# Nanobody binding to an SCP2 domain protein

The target is an SCP2 domain-containing protein from Alphaproteobacteria, and the sequence used here may be one domain of it.

Target sequence: MTLQELADRITTNLQNKDVAEGLIDLHLTDMGHVHVDLTKKTAKAADAGLQGPNSYVEISSDNLKKIRDGQLHPAMALMTRKIKVRGDLELVGQVAKLMKS

The site combines a largely hydrophobic helical surface with a neighbouring strand and loops that carry several charges. The binder is a nanobody (VHH), and both chains are numbered sequentially, with no antibody scheme.

Starting binder: EVQLVESGGGLVQPGGSLRLSCTTSTSLKYFIQLGWYRQAPGKQRELVASIILFGGPNYADSMKGRFTISRDNARNTVFLEMNNLTTEDTAVYYCNARRDTDDSPSEDYWGQGTQVTVSS

This is the structural model for those sequences.
Amino acid sequence: MTLQELADRITTNLQNKDVAEGLIDLHLTDMGHVHVDLTKKTAKAADAGLQGPNSYVEISSDNLKKIRDGQLHPAMALMTRKIKVRGDLELVGQVAKLMKS
Amino acid sequence: EVQLVESGGGLVQPGGSLRLSCTTSTSLKYFIQLGWYRQAPGKQRELVASIILFGGPNYADSMKGRFTISRDNARNTVFLEMNNLTTEDTAVYYCNARRDTDDSPSEDYWGQGTQVTVSS
């Protein structure tokens, strides 16, 4: 899955959803960034991090795949520092729910 | 700087109940973990209850079913409801909050503690 394909999936999953407003910088450490705009319900792949995001998430593509496949629980990933999160964590939870579907 | 202030401690008879409160100087939504610890005289500090991002509430085995952790984001407050208290629950109870940072390890914040005494 390319970074833009992930961004397109997030954009699709945001449609018809009641979500809080805000900006999320999703940093895949081995691939780049996805700039998620919950206000506009769009996501775009980018080479650089978002300036002034409300939330920042950092994870490798391999660990993200393990979470999606059920091989790594998100709470365990957090406790073992395989995922790093900062800022408004309510927004992070909303994106995590979208990535499951 | 994040400040945590506990309240609600005091003297209670065995079988009684107390609700502890912990008010933070900043929004709770910035913390990856919120919890309560306790320390009895001559003992090490031990986990009582916690809420972790992506996980549900977690309790030490001896507190399970008697204690409930909860949060009120609007009031920046974490609660510990304690029921069926025994003398073994006598301790100083500490509120804890953890925030992830760029630097390792994560930042831990602690309150000054509130005394709970269970005595007839």
């Amino acid at each position: 899955m390319t970074l833009q394909e992930l961004a397109d999936r997030i954009t699709t999953n945001l449609q018809n959803k009641d979500v809080a407003e805000g900006l999320i910088d999703l940093h895949l450490t081995d691939m780049g960034h996805v700039h998620v705009d919950l206000t506009k319900k769009t996501a775009k792949a980018a080479d650089a991090g978002l300036q002034g995001p409300n939330s920042y998430v950092e994870i490798s593509s391999d660990n993200l795949k393990k979470i999606r496949d059920g091989q790594l629980h998100p709470a365990m990933a957090l406790m073992t520092r395989k995922i790093k999160v900062r800022g408004d964590l309510e927004l992070v939870g909303q994106v995590a729910k979208l990535m499951k579907s | 700087e994040v400040q945590l202030v506990e309240s609600g401690g005091g003297l209670v008879q065995p079988g009684g109940s107390l609700r502890l409160s912990c008010t933070t100087s900043t929004s709770l939504k910035y913390f990856i973990q919120l919890g309560w610890y306790r320390q009895a005289p001559g003992k090490q500090r031990e986990l009582v209850a916690s809420i972790i991002l992506f996980g549900g509430p977690n309790y030490a085995d001896s507190m399970k079913g008697r204690f409930t952790i909860s949060r009120d984001n609007a009031r920046n407050t974490v609660f510990l409801e304690m029921n069926n208290l025994t003398t073994e629950d006598t301790a100083v109870y500490y509120c804890n909050a953890r925030r992830d940072t760029d630097d390792s390890p994560s930042e831990d914040y602690w309150g000054q503690g509130t005394q709970v005494t269970v005595s007839s």

The target's helices contribute Pro74, Ala75, Leu78, Met79, Leu89, Glu90, Val92, Gly93 and Ala96. Its strand supplies Lys84, Val85 and Arg86, and its loops add Arg81, Ile83, Gly87 and Asp88. All structures and binding effects described here are inferred by computation, not observed in experiments.

At the start, the binder's CDR1 loop lies along target Gly87 to Glu90, CDR2 covers the helices, and CDR3 offers aspartates to target Arg81 and Arg86. Each step edits the running best and is compared with it.

## CDR3 and CDR1 around the target strand

Step 1. The D102G change seems to do nothing to predicted binding. Binder Asp102 gives up a salt bridge with target Arg86, while the glycine makes a backbone hydrogen bond to target Arg81 and CDR2 gains some packing. These changes may offset one another. The starting design remains the running best.

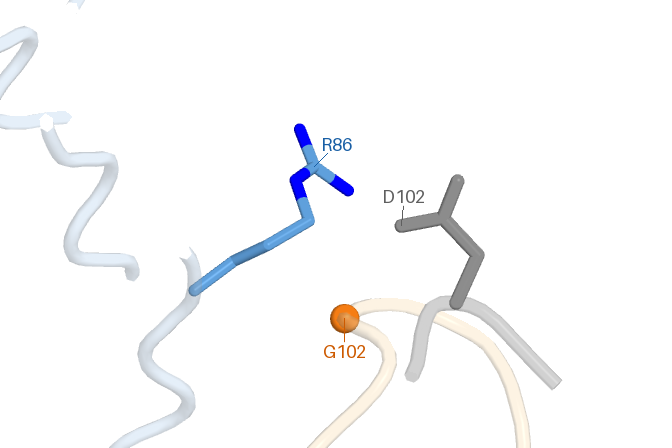
D102G is shown near target Arg86, with the old side chain gray, the new one orange and target residues blue. The close-ups each come from a single predicted structure, whose polar contacts are dashed; the text counts only contacts that most of the models share.

Step 2. What E107D does to modelled binding is strengthen it. Binder Glu107 has no stable partner on the target, whereas the shorter aspartate forms a salt bridge with target Arg86. Binder Asp100 also pairs with that arginine, replacing Asp102, and loses its hydrogen bond to the target Val85 backbone. Since the charge is unchanged, the gain probably comes from its placement. E107D is carried forward.

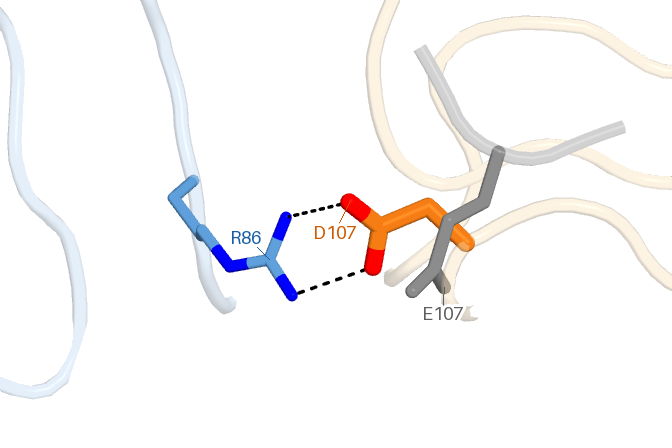
E107D is shown with target Arg86.

Step 3. Owing to I32V, the complex is predicted to strengthen. In the running best, binder Ile32 rests against target Val85 and Leu89, and valine keeps only the Leu89 contact. A smaller branched side chain may let CDR1 settle more comfortably, though the contacts alone do not explain the gain. I32V is kept.

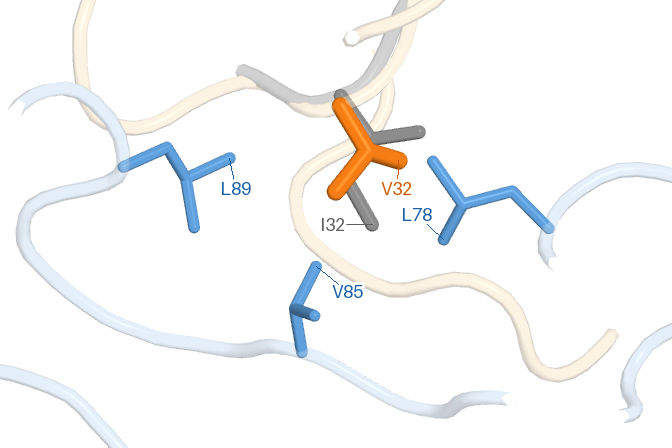
I32V is shown with target Leu78, Val85 and Leu89.

Step 4. T101W weakens computed binding. Like the threonine, binder Trp101 touches target Leu78 and makes a backbone hydrogen bond to Arg81. It also reaches target Met79, but binder Ile52 loses its contact with Leu78. The large indole may disturb the neighbouring packing by more than its added surface repays. The edit is dropped.

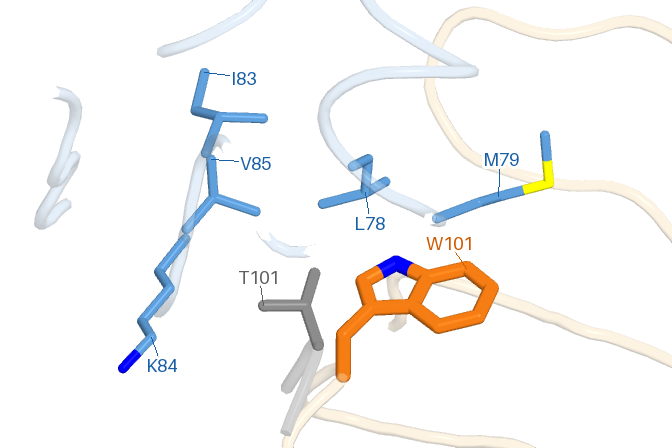
T101W is shown with target Leu78, Met79, Ile83, Lys84 and Val85.

## CDR1 and CDR2 at the acidic edge and helices

Step 5. Provided K29R+L53R+R99Q is present, the binder's hold on the target is expected to loosen. Binder Arg29 repeats the lysine's contacts, including the salt bridge with target Asp88. Binder Gln99 removes a positive charge from beside target Arg86, and binder Arg53 adds a salt bridge with Glu90.

Those changes look harmless or helpful, but Arg53 also lies against target Leu78 and Leu89, and binder Phe54 shifts from target Ala75 to Val92. A charged residue on this hydrophobic patch is a plausible cost, although the step does not isolate it. None of the edits is kept.

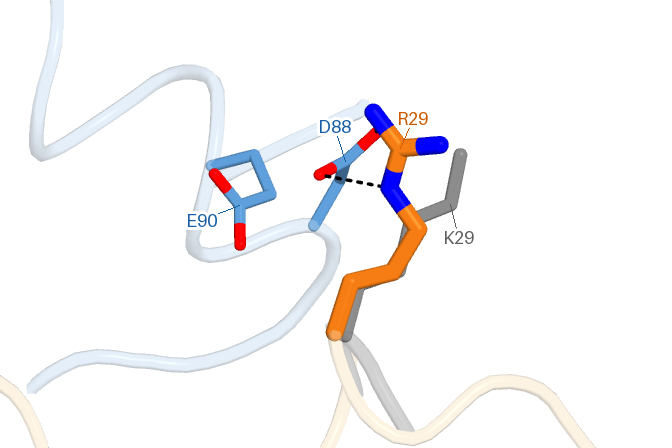
K29R is shown with target Asp88 and Glu90.

Step 6. For the Y30L variant, the predicted affinity declines sharply. Binder Tyr30 lies against target Gly87 and Asp88, while leucine only grazes Gly87 and Leu89. Glycine leaves the target backbone exposed, and a flat aromatic ring probably covers it better than a branched side chain can. A new contact between binder Phe54 and target Val92 does not make up the loss, so Tyr30 stays.

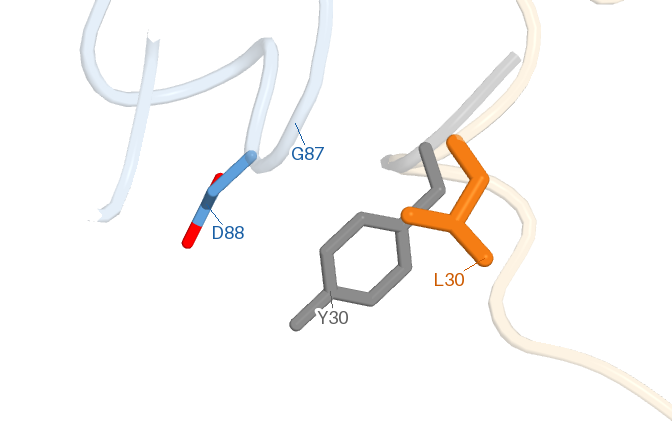
Y30L is shown with target Gly87 and Asp88.

Step 7. The V32A+F54M+G55P+D107Q change seems to hurt predicted binding badly. Beforehand, binder Val32 touches target Leu89, and binder Phe54 covers Pro74, Ala75, Leu78 and Ala96. Binder Gly55 brushes target Ala75, and binder Asp107 pairs with Arg86.

The variant cannot be placed reliably on the target, so its contacts are unknown. Reduced packing, a lost charge and a proline constraining CDR2 could all contribute. The whole set is discarded.

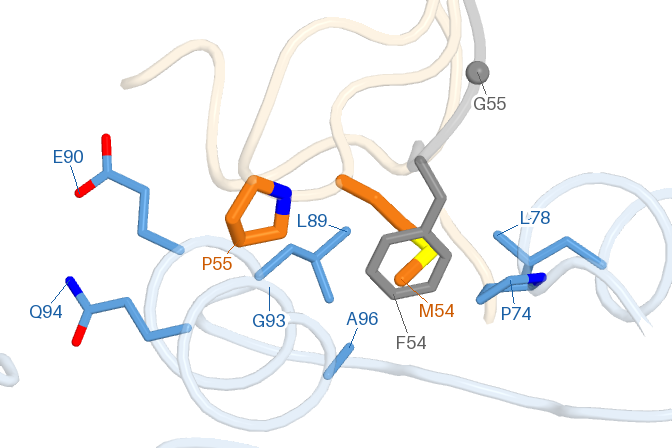
F54M and G55P are laid onto the earlier design's pose, near target residues including Pro74, Leu78, Leu89 and Ala96.

Step 8. What F31W does to computed binding is weaken it. Both rings at binder position 31 make only glancing contact with target Leu89, and binder Val32 gains a contact with target Leu78. These contacts do not explain the decline, though the extra bulk may be awkward within CDR1. The edit is not kept.

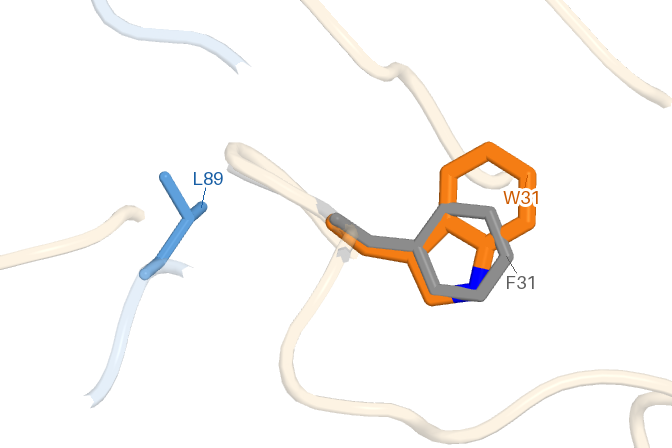
F31W is shown with target Leu89.

Step 9. Owing to I52P, the modelled complex weakens greatly. Binder Ile52 sits against target Leu78 and Met79, and the proline variant has no dependable binding pose. Proline shortens the hydrophobic reach, removes a backbone hydrogen bond donor and restricts the backbone, so it may distort CDR2. Ile52 stays.

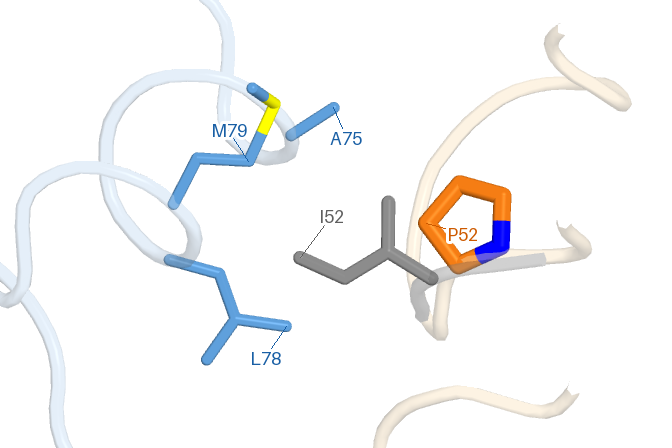
I52P is shown with target Ala75, Leu78 and Met79.

## The Arg81 loop and the helical face

Step 10. F31L+D102G+S106L improves predicted binding. Binder Ser106 has no lasting target contact, whereas leucine leans on target Arg81, whose long side chain offers nonpolar surface as well as charge. Binder Leu31 and Gly102 touch the target only lightly. Elsewhere, binder Val32, Leu53 and Phe54 gain packing with target Leu78, Val85 and Ile83, respectively.

Target Arg86 loses both its salt bridge with binder Asp107 and its unfavorable proximity to binder Arg99, and binder Thr101 loses its hydrogen bond to Arg81. Better packing may outweigh the lost polar contacts. D102G alone is neutral in step 1, but no single edit can be credited here. All three are carried forward.

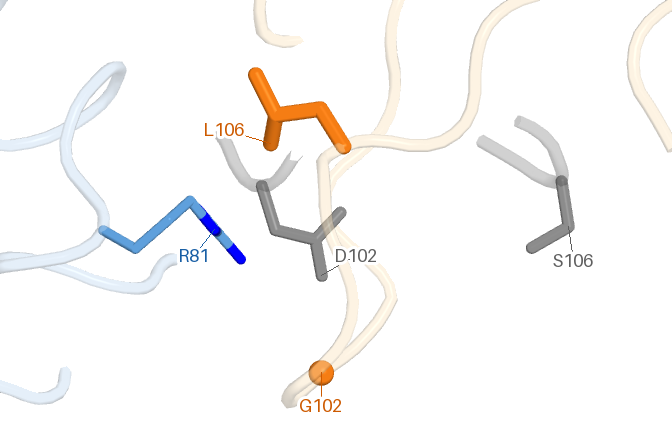
D102G and S106L are shown with target Arg81, with the old binder laid onto the new pose.

Step 11. With Y30I+L53S+F54Y present, the binder's hold is expected to loosen. Binder Ile30 keeps the contact with target Gly87 but not Asp88, and binder Lys29 loses its salt bridge to that aspartate. Binder Leu53 fits against target Leu78, Val85 and Leu89, whereas the small, polar serine only skims the surface.

Binder Tyr54 gains a hydrogen bond to the target Leu89 backbone and CDR3 adds contacts, while binder Ile52 leaves target Leu78. Together with steps 5 and 6, this suggests a preference for an aromatic ring at binder position 30 and a hydrophobic residue at 53, though the effects are not separated. The set is dropped.

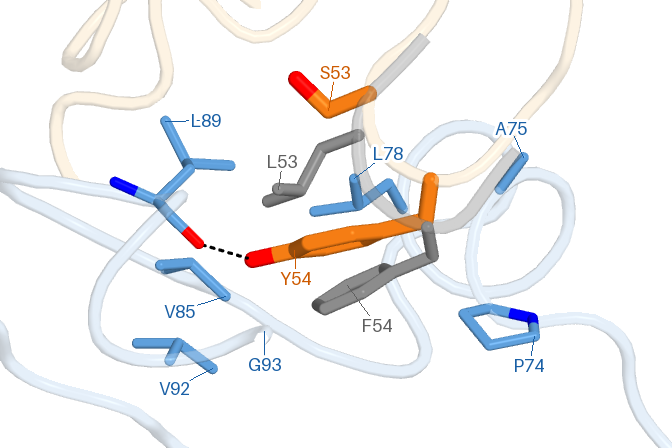
F54Y and L53S are shown with target residues including Pro74, Leu78, Val85, Leu89 and Gly93.

Step 12. For the G55A variant, the computed affinity holds steady. Binder Gly55 brushes target Ala75, and alanine brushes His73 instead. Binder Leu53 trades target Leu89 for Pro74, binder Phe54 gains Leu89 and Gly93, and binder Ile52 loses Leu78 and Met79. CDR2 appears to redistribute its packing without net benefit, and the running best keeps Gly55.

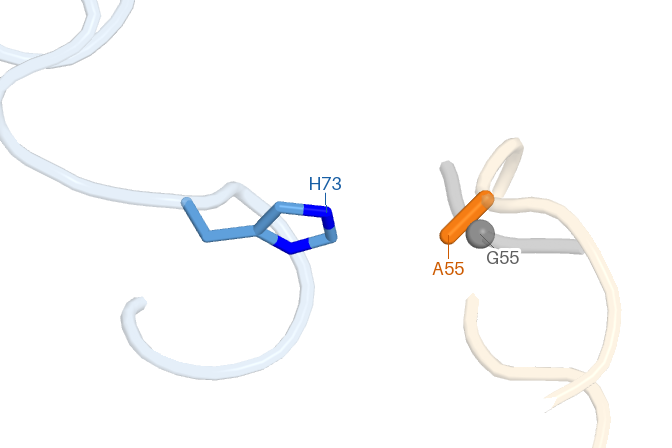
G55A is shown with target His73.

Step 13. The Q33G+R98K+D103H+S104T change seems to help modelled binding. Of the four original binder residues, only Ser104 has even a light contact, with target Arg81. Now binder Lys98 lies against target Met79, binder His103 makes a backbone hydrogen bond to Arg81, and binder Thr104 both hydrogen bonds to that arginine and presses against it. Binder Leu106 also reaches target Leu78, while Gly33 makes no steady contact.

Threonine keeps serine's hydroxyl and adds a methyl group, which may suit the mixed polar and nonpolar character of arginine. The gain belongs to the set as a whole, and all four edits are kept.

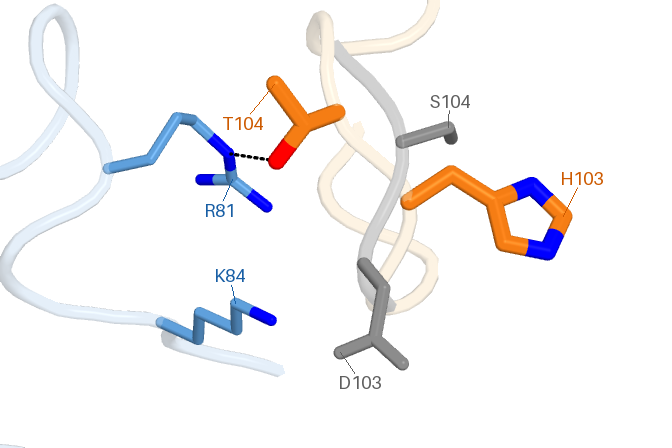
D103H and S104T are shown with target Arg81 and Lys84.

Step 14. What K98V does to predicted binding is weaken it. Valine loses the contact that binder Lys98 makes with target Met79, and binder Leu106 comes away from target Leu78. Lysine's long, flexible chain probably provides reach that valine lacks despite being hydrophobic. Length alone is not the whole explanation, since the earlier arginine makes no stable contact either. Lys98 stays.

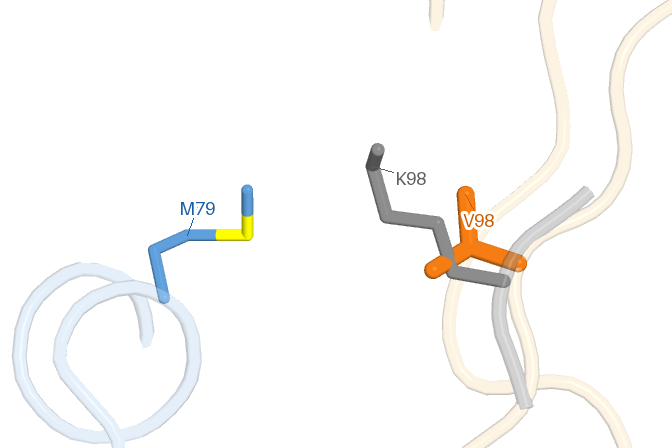
K98V is shown with target Met79.

## The surface from Asp88 to Ala96

Step 15. With K29R, the complex is predicted to stay about as strong as before. Binder Arg29 preserves the lysine's salt bridge with target Asp88 and its backbone hydrogen bond with Leu89, and adds packing and a salt bridge with target Glu90. The extra pairing may yield little because charged groups must shed water to meet. The running best keeps Lys29.

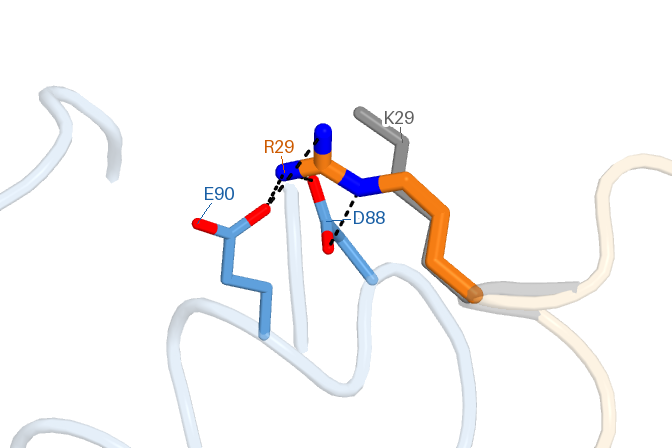
K29R is shown with target Asp88 and Glu90.

Step 16. F54L has no clear effect on computed binding. Binder Phe54 covers target Val92, Gly93 and Ala96, whereas leucine settles against target Leu89. This part of the hydrophobic surface seems able to accept either side chain in a different arrangement. The edit is not carried forward.

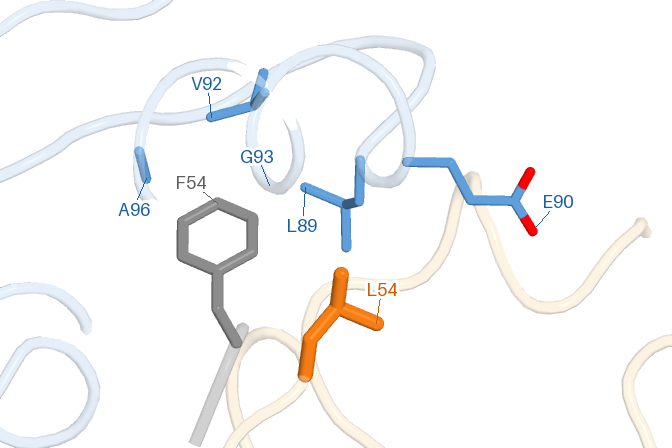
F54L is shown with target Leu89, Glu90, Val92, Gly93 and Ala96.

## The whole interface

The overall best design is the one from step 13, carrying F31L+I32V+Q33G+R98K+D102G+D103H+S104T+S106L+E107D. It is predicted to bind far better than the start, and its interface is modelled with confidence.

Final binder: EVQLVESGGGLVQPGGSLRLSCTTSTSLKYLVGLGWYRQAPGKQRELVASIILFGGPNYADSMKGRFTISRDNARNTVFLEMNNLTTEDTAVYYCNAKRDTGHTPLDDYWGQGTQVTVSS

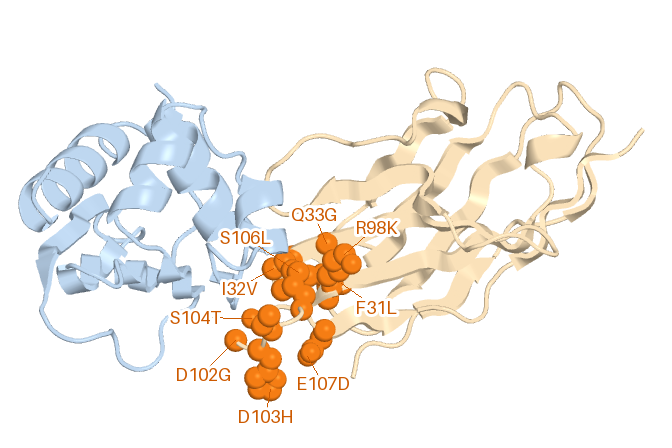
The final complex is shown with the target pale blue, the binder pale orange and side chains that differ from the start as orange spheres.

In CDR1, the predictions favor a positive residue, lysine or arginine, at position 29 beside target Asp88, with its backbone bonded to target Leu89. They favor tyrosine at 30 over target Gly87 and Asp88, and a compact valine at 32 against target Leu78 and Leu89.

In CDR2, they favor hydrophobic side chains at positions 52 to 54. In the best design, binder Ile52 meets target Ala75, Leu53 meets Pro74, Leu78 and Val85, and Phe54 meets Val92, Gly93 and Ala96. Leucine at 54 and alanine at 55 are each tolerated.

In CDR3, they favor surrounding target Arg81 with a salt bridge from Asp100, hydrogen bonds from the His103 backbone and Thr104, and packing from Leu106. Binder Asp100 and Gly102 also hydrogen bond to the target strand, and binder Lys98 reaches target Met79. Aspartate is preferred to glutamate at binder position 107 when tested, although its salt bridge does not persist.

The predictions argue against tryptophan at binder position 31 or 101, leucine at 30, proline at 52 and valine at 98. They also disfavor charged or small polar residues at 53, with less certainty because those appear only alongside other edits.